# A nanobody against the helical face of a DUF1311 protein

A surface built from helices poses a mixed chemical problem. Most of its backbone hydrogen bonds are already satisfied, so a binder must work largely with side chains, and at this site acidic and basic groups lie among leucines, tyrosines and a methionine. Covering the nonpolar patches releases water, but covering a charge is costly unless the binder supplies a partner for it.

The target is a DUF1311 domain-containing protein from Burkholderiales, possibly a single domain of it: MRHLFGFCAAIAILAVSRPAHALDCGALTKDDEILACVGDQLADADRELNATYVKLRANTSKESLELLTKAQRLWMSLRDADCEVEAGNYRGGSAYNSIYVACQRDKTRQRTLELKHFSQWPRR

The starting binder is a nanobody (VHH): QVQLQESGGGLVQPGGSLRLSCAASGSTSDIWATGWYRQVPGKERELVATIFRNGVTFFADSARGRFTISRGNAKNTVYLQMNNLKPEDTAVYYCWSRTFEDPEYETWGQGTQVTVSS

In silico complex, binder last:
Amino acid sequence: MRHLFGFCAAIAILAVSRPAHALDCGALTKDDEILACVGDQLADADRELNATYVKLRANTSKESLELLTKAQRLWMSLRDADCEVEAGNYRGGSAYNSIYVACQRDKTRQRTLELKHFSQWPRR
Amino acid sequence: QVQLQESGGGLVQPGGSLRLSCAASGSTSDIWATGWYRQVPGKERELVATIFRNGVTFFADSARGRFTISRGNAKNTVYLQMNNLKPEDTAVYYCWSRTFEDPEYETWGQGTQVTVSS
């Protein structure tokens, strides 16, 4: 935490700073603008998941690494399938890509939280 | 492992076109998304375009309407077609893919220079 480490009381807003308030793709009305917005958020979510996964692997025993790898591969397959289902009713429409990408973003954010709940996740 | 090799960069005049290629080799069945980032010296890499395994695509605002992204059937190759190029499109373009590999999820190519100048 390189900046704004100083005065805790005056910075309570950062403790409450929710990404949803800072960036709200739902306020956009054009499909291509929505798609670009959720795509940027997915790119950020993907970077965070990758960093989380690398950190979790570093704190996981060699024997358990194979189990973690298997779990992550299954999760990626499930996410892709679920997002096909989620977007399926919009197939052929202008909203299809944005719904699929938003689904990917949400599932990726959720997985980051799930990985941090594994007992192997470092707590310090 | 997955390796990515970019090609197709070069010098072009404003208004011109270039087609970048990204050839993937290795364990390519583990790729679920491939995309393009670009970097101007002194700045962070920024997203340009992404294509998912199922063909869904999306673009950064700066690329919308001018660029298209596609996948070749015969090879594990992804293309970025860049039209109506402007001087601000000058950057190193990197192919990127989300893959399942230990210890990291992603792979980057070496980059290809695109220069838009008269």

Residues are numbered sequentially along each chain, not by an antibody scheme. All structures and outcomes here come from computation, not experiment. Each mutant is made from the best design so far and compared with it.

## CDR3 and the neighbouring aromatic residues

The first mutant combines R98H and F100E in CDR3. The predicted effect on affinity is strongly detrimental. In the starting design, binder R98 forms a salt bridge with target D46, hydrogen-bonds to N50 and touches M76, while binder F100 rests against target Q72, R73 and M76. Histidine is shorter than arginine and mostly neutral, and glutamate puts a charge where a nonpolar ring was. Either could be responsible, and the mutant has no reliable pose to examine.

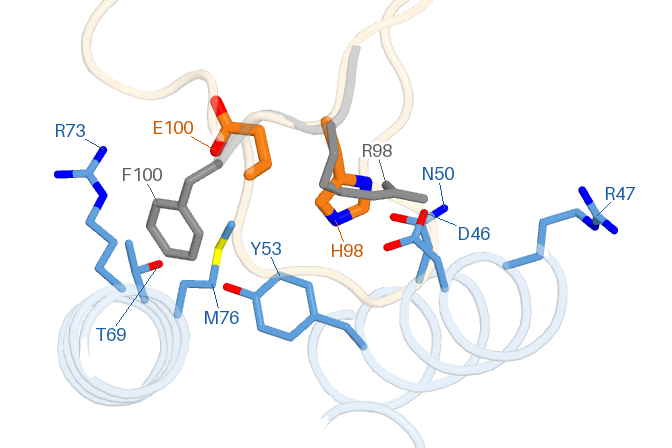
R98H and F100E near target D46, N50, R73 and M76, with old side chains in gray, new ones in orange and target residues in blue. Each close-up shows one of several predicted models, with close polar atoms joined by dashes; the text goes by what most predictions agree on, which may be fewer bonds.

Next come W32F in CDR1 and F52V in CDR2. On this prediction, the pair would make binding much weaker. Binder W32 lies against target M76 and R79, and binder F52 against target L42, Y100 and Q104. Both replacements are hydrophobic but smaller, so they may leave gaps. The model cannot place this mutant with confidence, and the two effects cannot be separated.

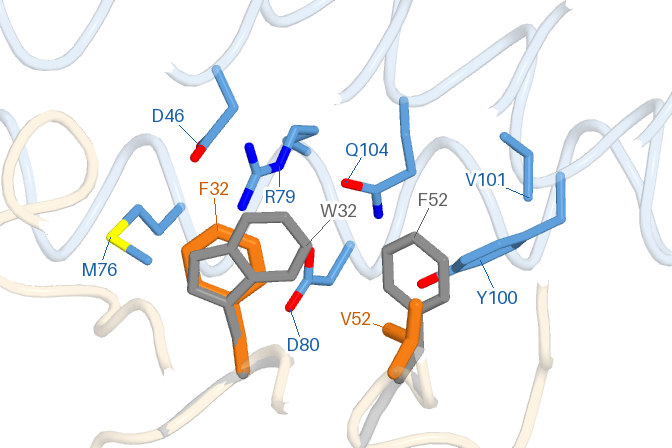
W32F and F52V, with target M76, R79, Y100 and Q104.

## Polar and aromatic contacts across the loops

N54D, in CDR2, appears in the model to impair binding. Binder N54 hydrogen-bonds to target E84, presumably with its amide as the donor. Aspartate has almost the same shape, but it lacks that donor and brings a negative charge up to another. Repulsion is a reasonable inference, although no dependable pose confirms it.

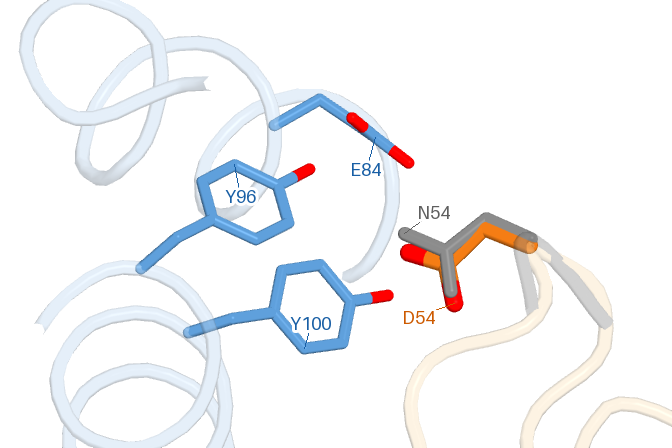
N54D beside target E84, Y96 and Y100.

Computationally, the binder carrying Y105K in CDR3 binds less well than the starting design. Binder Y105 spreads over target L49, N50, Y53, Q72 and M76, and hydrogen-bonds to Q72. A narrow, flexible lysine probably cannot cover this patch as a flat ring does. Where the mutant would sit remains uncertain.

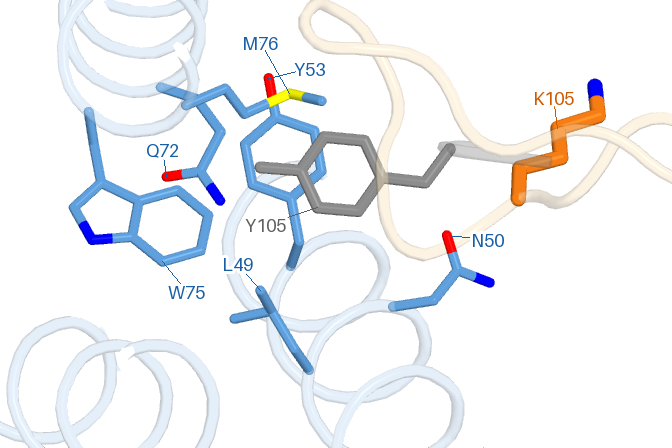
Y105K among target L49, N50, Y53, Q72 and M76.

Back in CDR2, the substitution is N54Q. Its computed effect on affinity is highly unfavorable. Glutamine keeps the amide that binder N54 offers to target E84 but carries it one carbon farther out. No convincing pose emerges, which suggests that the reach of the side chain matters as well as its functional group.

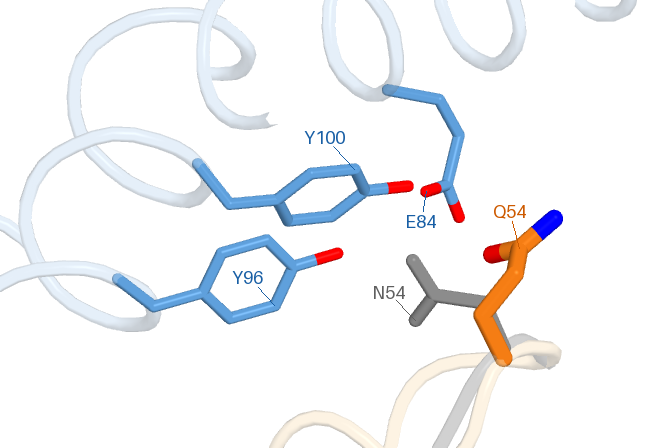
N54Q with target E84, Y96 and Y100.

The next mutant pairs D30P in CDR1 with F52W in CDR2. Together they would, by this prediction, weaken binding greatly. Proline removes the salt bridge between binder D30 and target R73 and restricts the loop's backbone. Tryptophan puts a larger ring where binder F52 meets target L42, Y100 and Q104. The resulting complex is too uncertain to show which matters more.

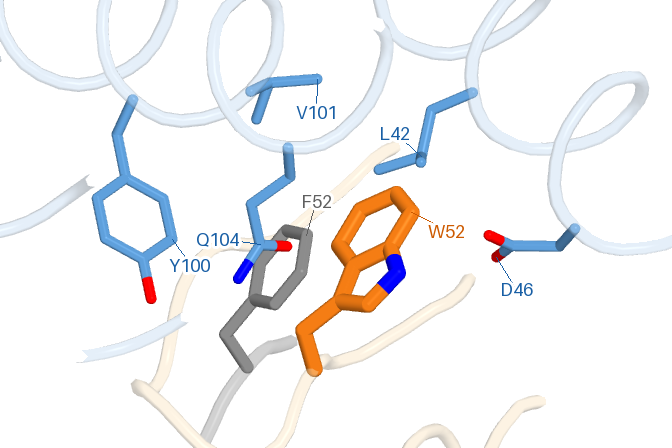
F52W near target L42, Y100, V101 and Q104.

## The surfaces around target M76 and Y100

F100Y, in CDR3, appears to improve predicted binding. Binder F100 contacts target Q72, R73 and M76, whereas the tyrosine keeps M76 and reaches target D80, with which it forms a hydrogen bond. The likely lesson is that a ring tipped with a hydroxyl suits a nonpolar patch bordered by a carboxylate. F100Y is carried forward.

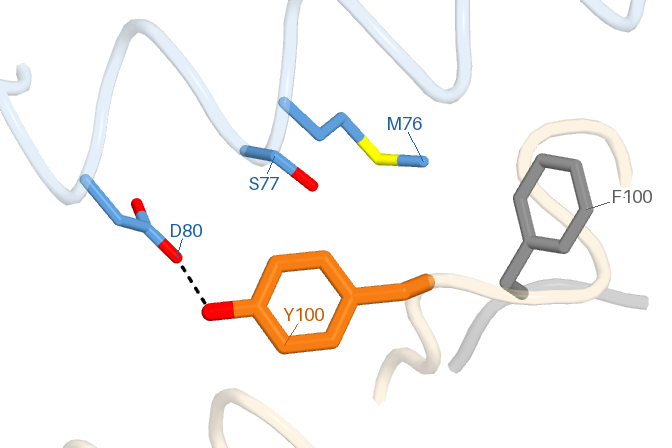
F100Y with target M76, S77 and D80.

With W32L and N54M added, the binder compares very poorly in the computation with the best design so far. Leucine offers less surface than binder W32 does to target M76 and R79. Methionine cannot reproduce the hydrogen bond from binder N54 to target E84, and may fit differently against target Y100, which N54 now also touches. With two substitutions and no trustworthy pose, neither explanation is established.

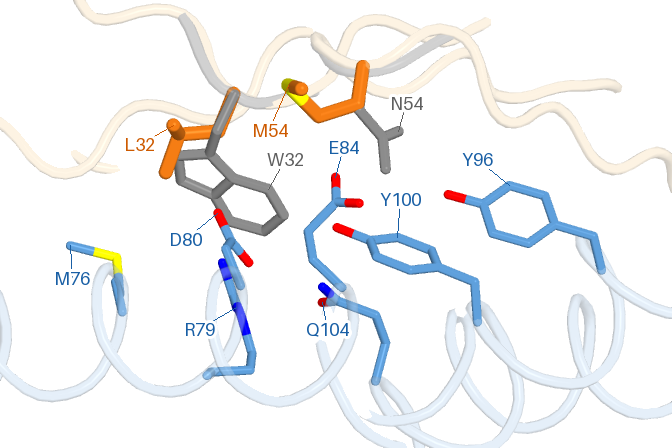
W32L and N54M, with target M76, R79, E84 and Y100.

F52W now comes on its own. The expected effect on affinity is severely detrimental. The model finds no clear placement once tryptophan replaces binder F52 against target L42, Y100 and Q104. This substitution could therefore account for the earlier result with D30P, leaving the proline's effect unknown. The space may be sized for a single ring, though the evidence against the smaller valine comes only from a double mutant.

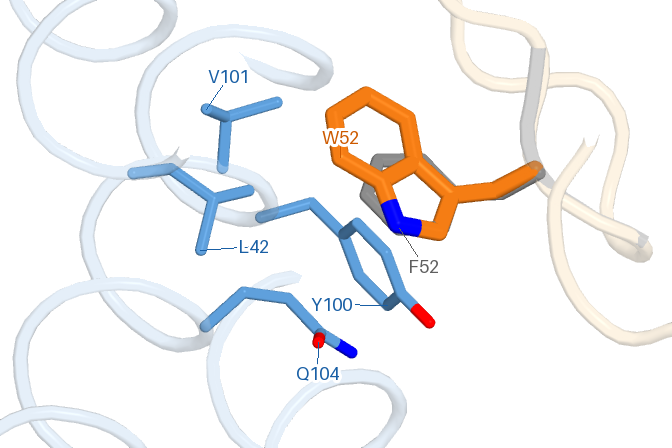
F52W alone, facing target L42, Y100, V101 and Q104.

The following mutant carries F59M in CDR2 and P103R in CDR3. On this prediction, binding would be far weaker. Binder F59 only grazes target A36, while binder P103 nestles against target Y53, Q72 and M76. Arginine would replace a compact, rigid residue with a long, charged one, which makes it the more obvious suspect. However, F59 might support the nanobody's own structure, and there is no reliable pose to settle the matter.

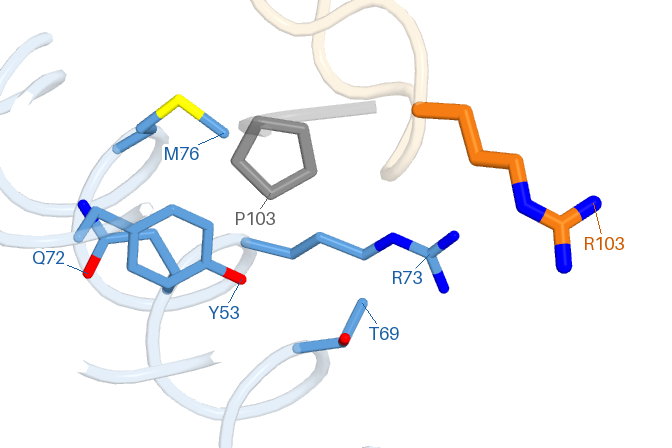
P103R near target Y53, Q72, R73 and M76.

## The edge of CDR2 and the target's acidic residues

F58T, in CDR2, appears to strengthen binding in the model. Binder F58 lies across target L35, G39, L42 and V101. Threonine covers less, but it stays against L35 and hydrogen-bonds to that residue's backbone. A helical carbonyl can accept an additional hydrogen bond, and the small side chain of nearby target G39, just a hydrogen, may leave room for a close approach. F58T joins F100Y in the best design so far.

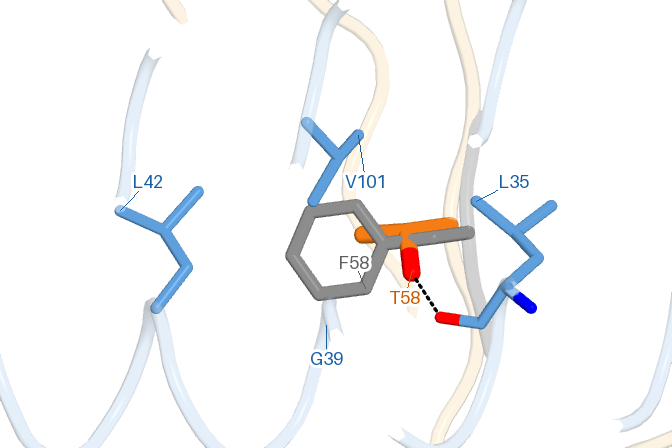
F58T beside target L35, G39, L42 and V101.

Computationally, the binder carrying R98K and D102Y, both in CDR3, compares favorably with the best design so far. By this stage the only steady contact of binder R98 is its salt bridge with target D46. Lysine keeps that bridge and also packs against D46. Binder position 102 has no persistent contact as either aspartate or tyrosine, although D102 paired with target R57 in the starting design. Elsewhere, R64 in the binder's framework gains a salt bridge with target E33, perhaps through a small shift in pose. The gain cannot be assigned to either substitution, and both are kept.

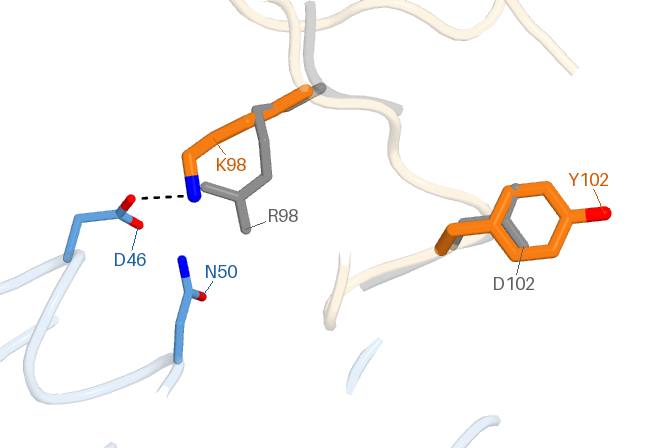
R98K and D102Y, with target D46 and N50.

At the same position 98, the next substitution is K98H. Its predicted effect on affinity is very damaging. The salt bridge from binder K98 to target D46 gives way to a glancing contact, and binder R64 loses its bridge to target E33. Histidine also featured in the first mutant, and both results suggest that D46 needs a partner with a long reach and a dependable positive charge.

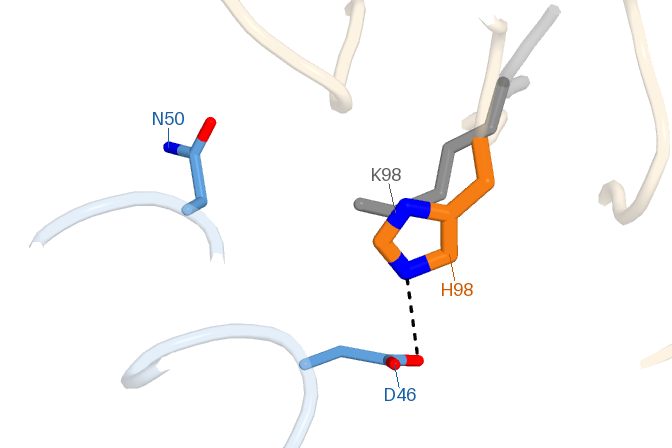
K98H near target D46 and N50.

T58I, in CDR2, would make binding weaker on this prediction. Isoleucine is branched like threonine but has no hydroxyl. It touches target G39 and V101 and gives up both the packing and the backbone hydrogen bond with L35. Other contacts shift too: binder D30 regains target R73, W32 reaches target D46, and the backbone of P103 bonds to target N50. Meanwhile binder F52 loses target Y100, R64 loses target E33, and P103 loses target Q72. Since threonine outperforms both phenylalanine and isoleucine, its hydroxyl is probably worth more here than extra nonpolar surface.

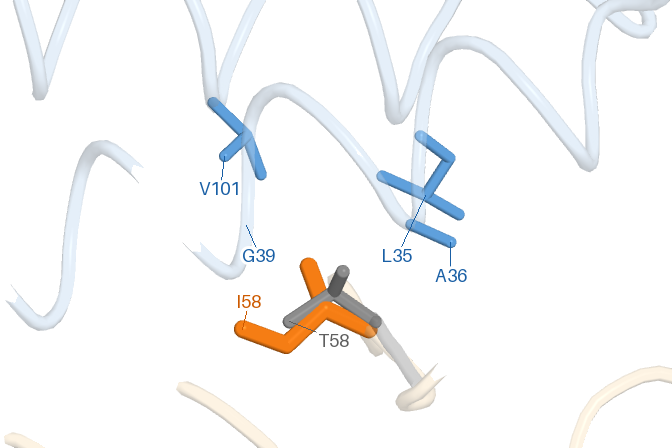
T58I with target L35, A36, G39 and V101.

N54F, also in CDR2, appears to impair modelled binding severely. A phenyl ring might seem a good match for target Y100, but it cannot replace the hydrogen bond from binder N54 to target E84, and the mutant yields no credible pose. Taken with the aspartate, glutamine and methionine mutants, this points to a need for a short, neutral hydrogen-bond donor.

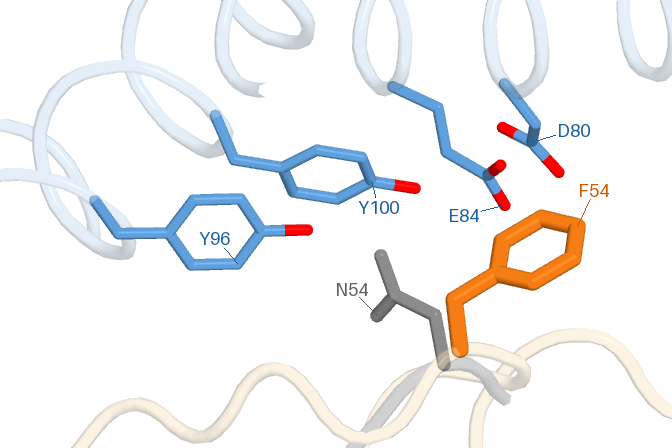
N54F among target D80, E84, Y96 and Y100.

## The whole interface

The best design overall carries F58T, R98K, F100Y and D102Y. It is predicted to bind far better than the starting design, with moderate confidence in the modelled interface.

Its sequence is: QVQLQESGGGLVQPGGSLRLSCAASGSTSDIWATGWYRQVPGKERELVATIFRNGVTTFADSARGRFTISRGNAKNTVYLQMNNLKPEDTAVYYCWSKTYEYPEYETWGQGTQVTVSS

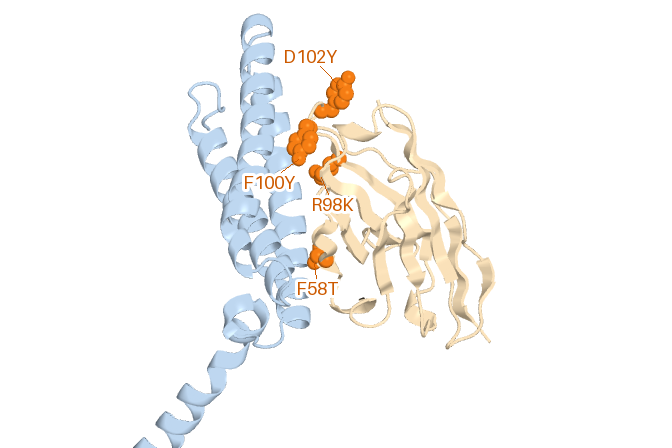
The final complex, with the target in pale blue, the binder in pale orange and side chains that differ from the start as orange spheres.

The predictions favor a binder that gives the target's polar groups well-placed partners. That means a positive side chain at binder position 98 for target D46, a tyrosine at 100 for target M76 and D80, an asparagine at 54 for target E84, and a threonine at 58 for the backbone of target L35. Binder R64 pairs with target D32 and E33, and binder E104 with target R57, though neither binder position is varied here.

For packing, the predictions favor keeping binder F52 against target L42 and Y100, with binder V56 alongside. Binder W32 and P103, both next to target M76, also look worth keeping, although the evidence comes from double mutants. The predictions argue against histidine at binder position 98, tryptophan at 52, lysine in place of tyrosine at 105, a purely hydrophobic side chain at 58, and an acidic, longer or bulkier one at 54.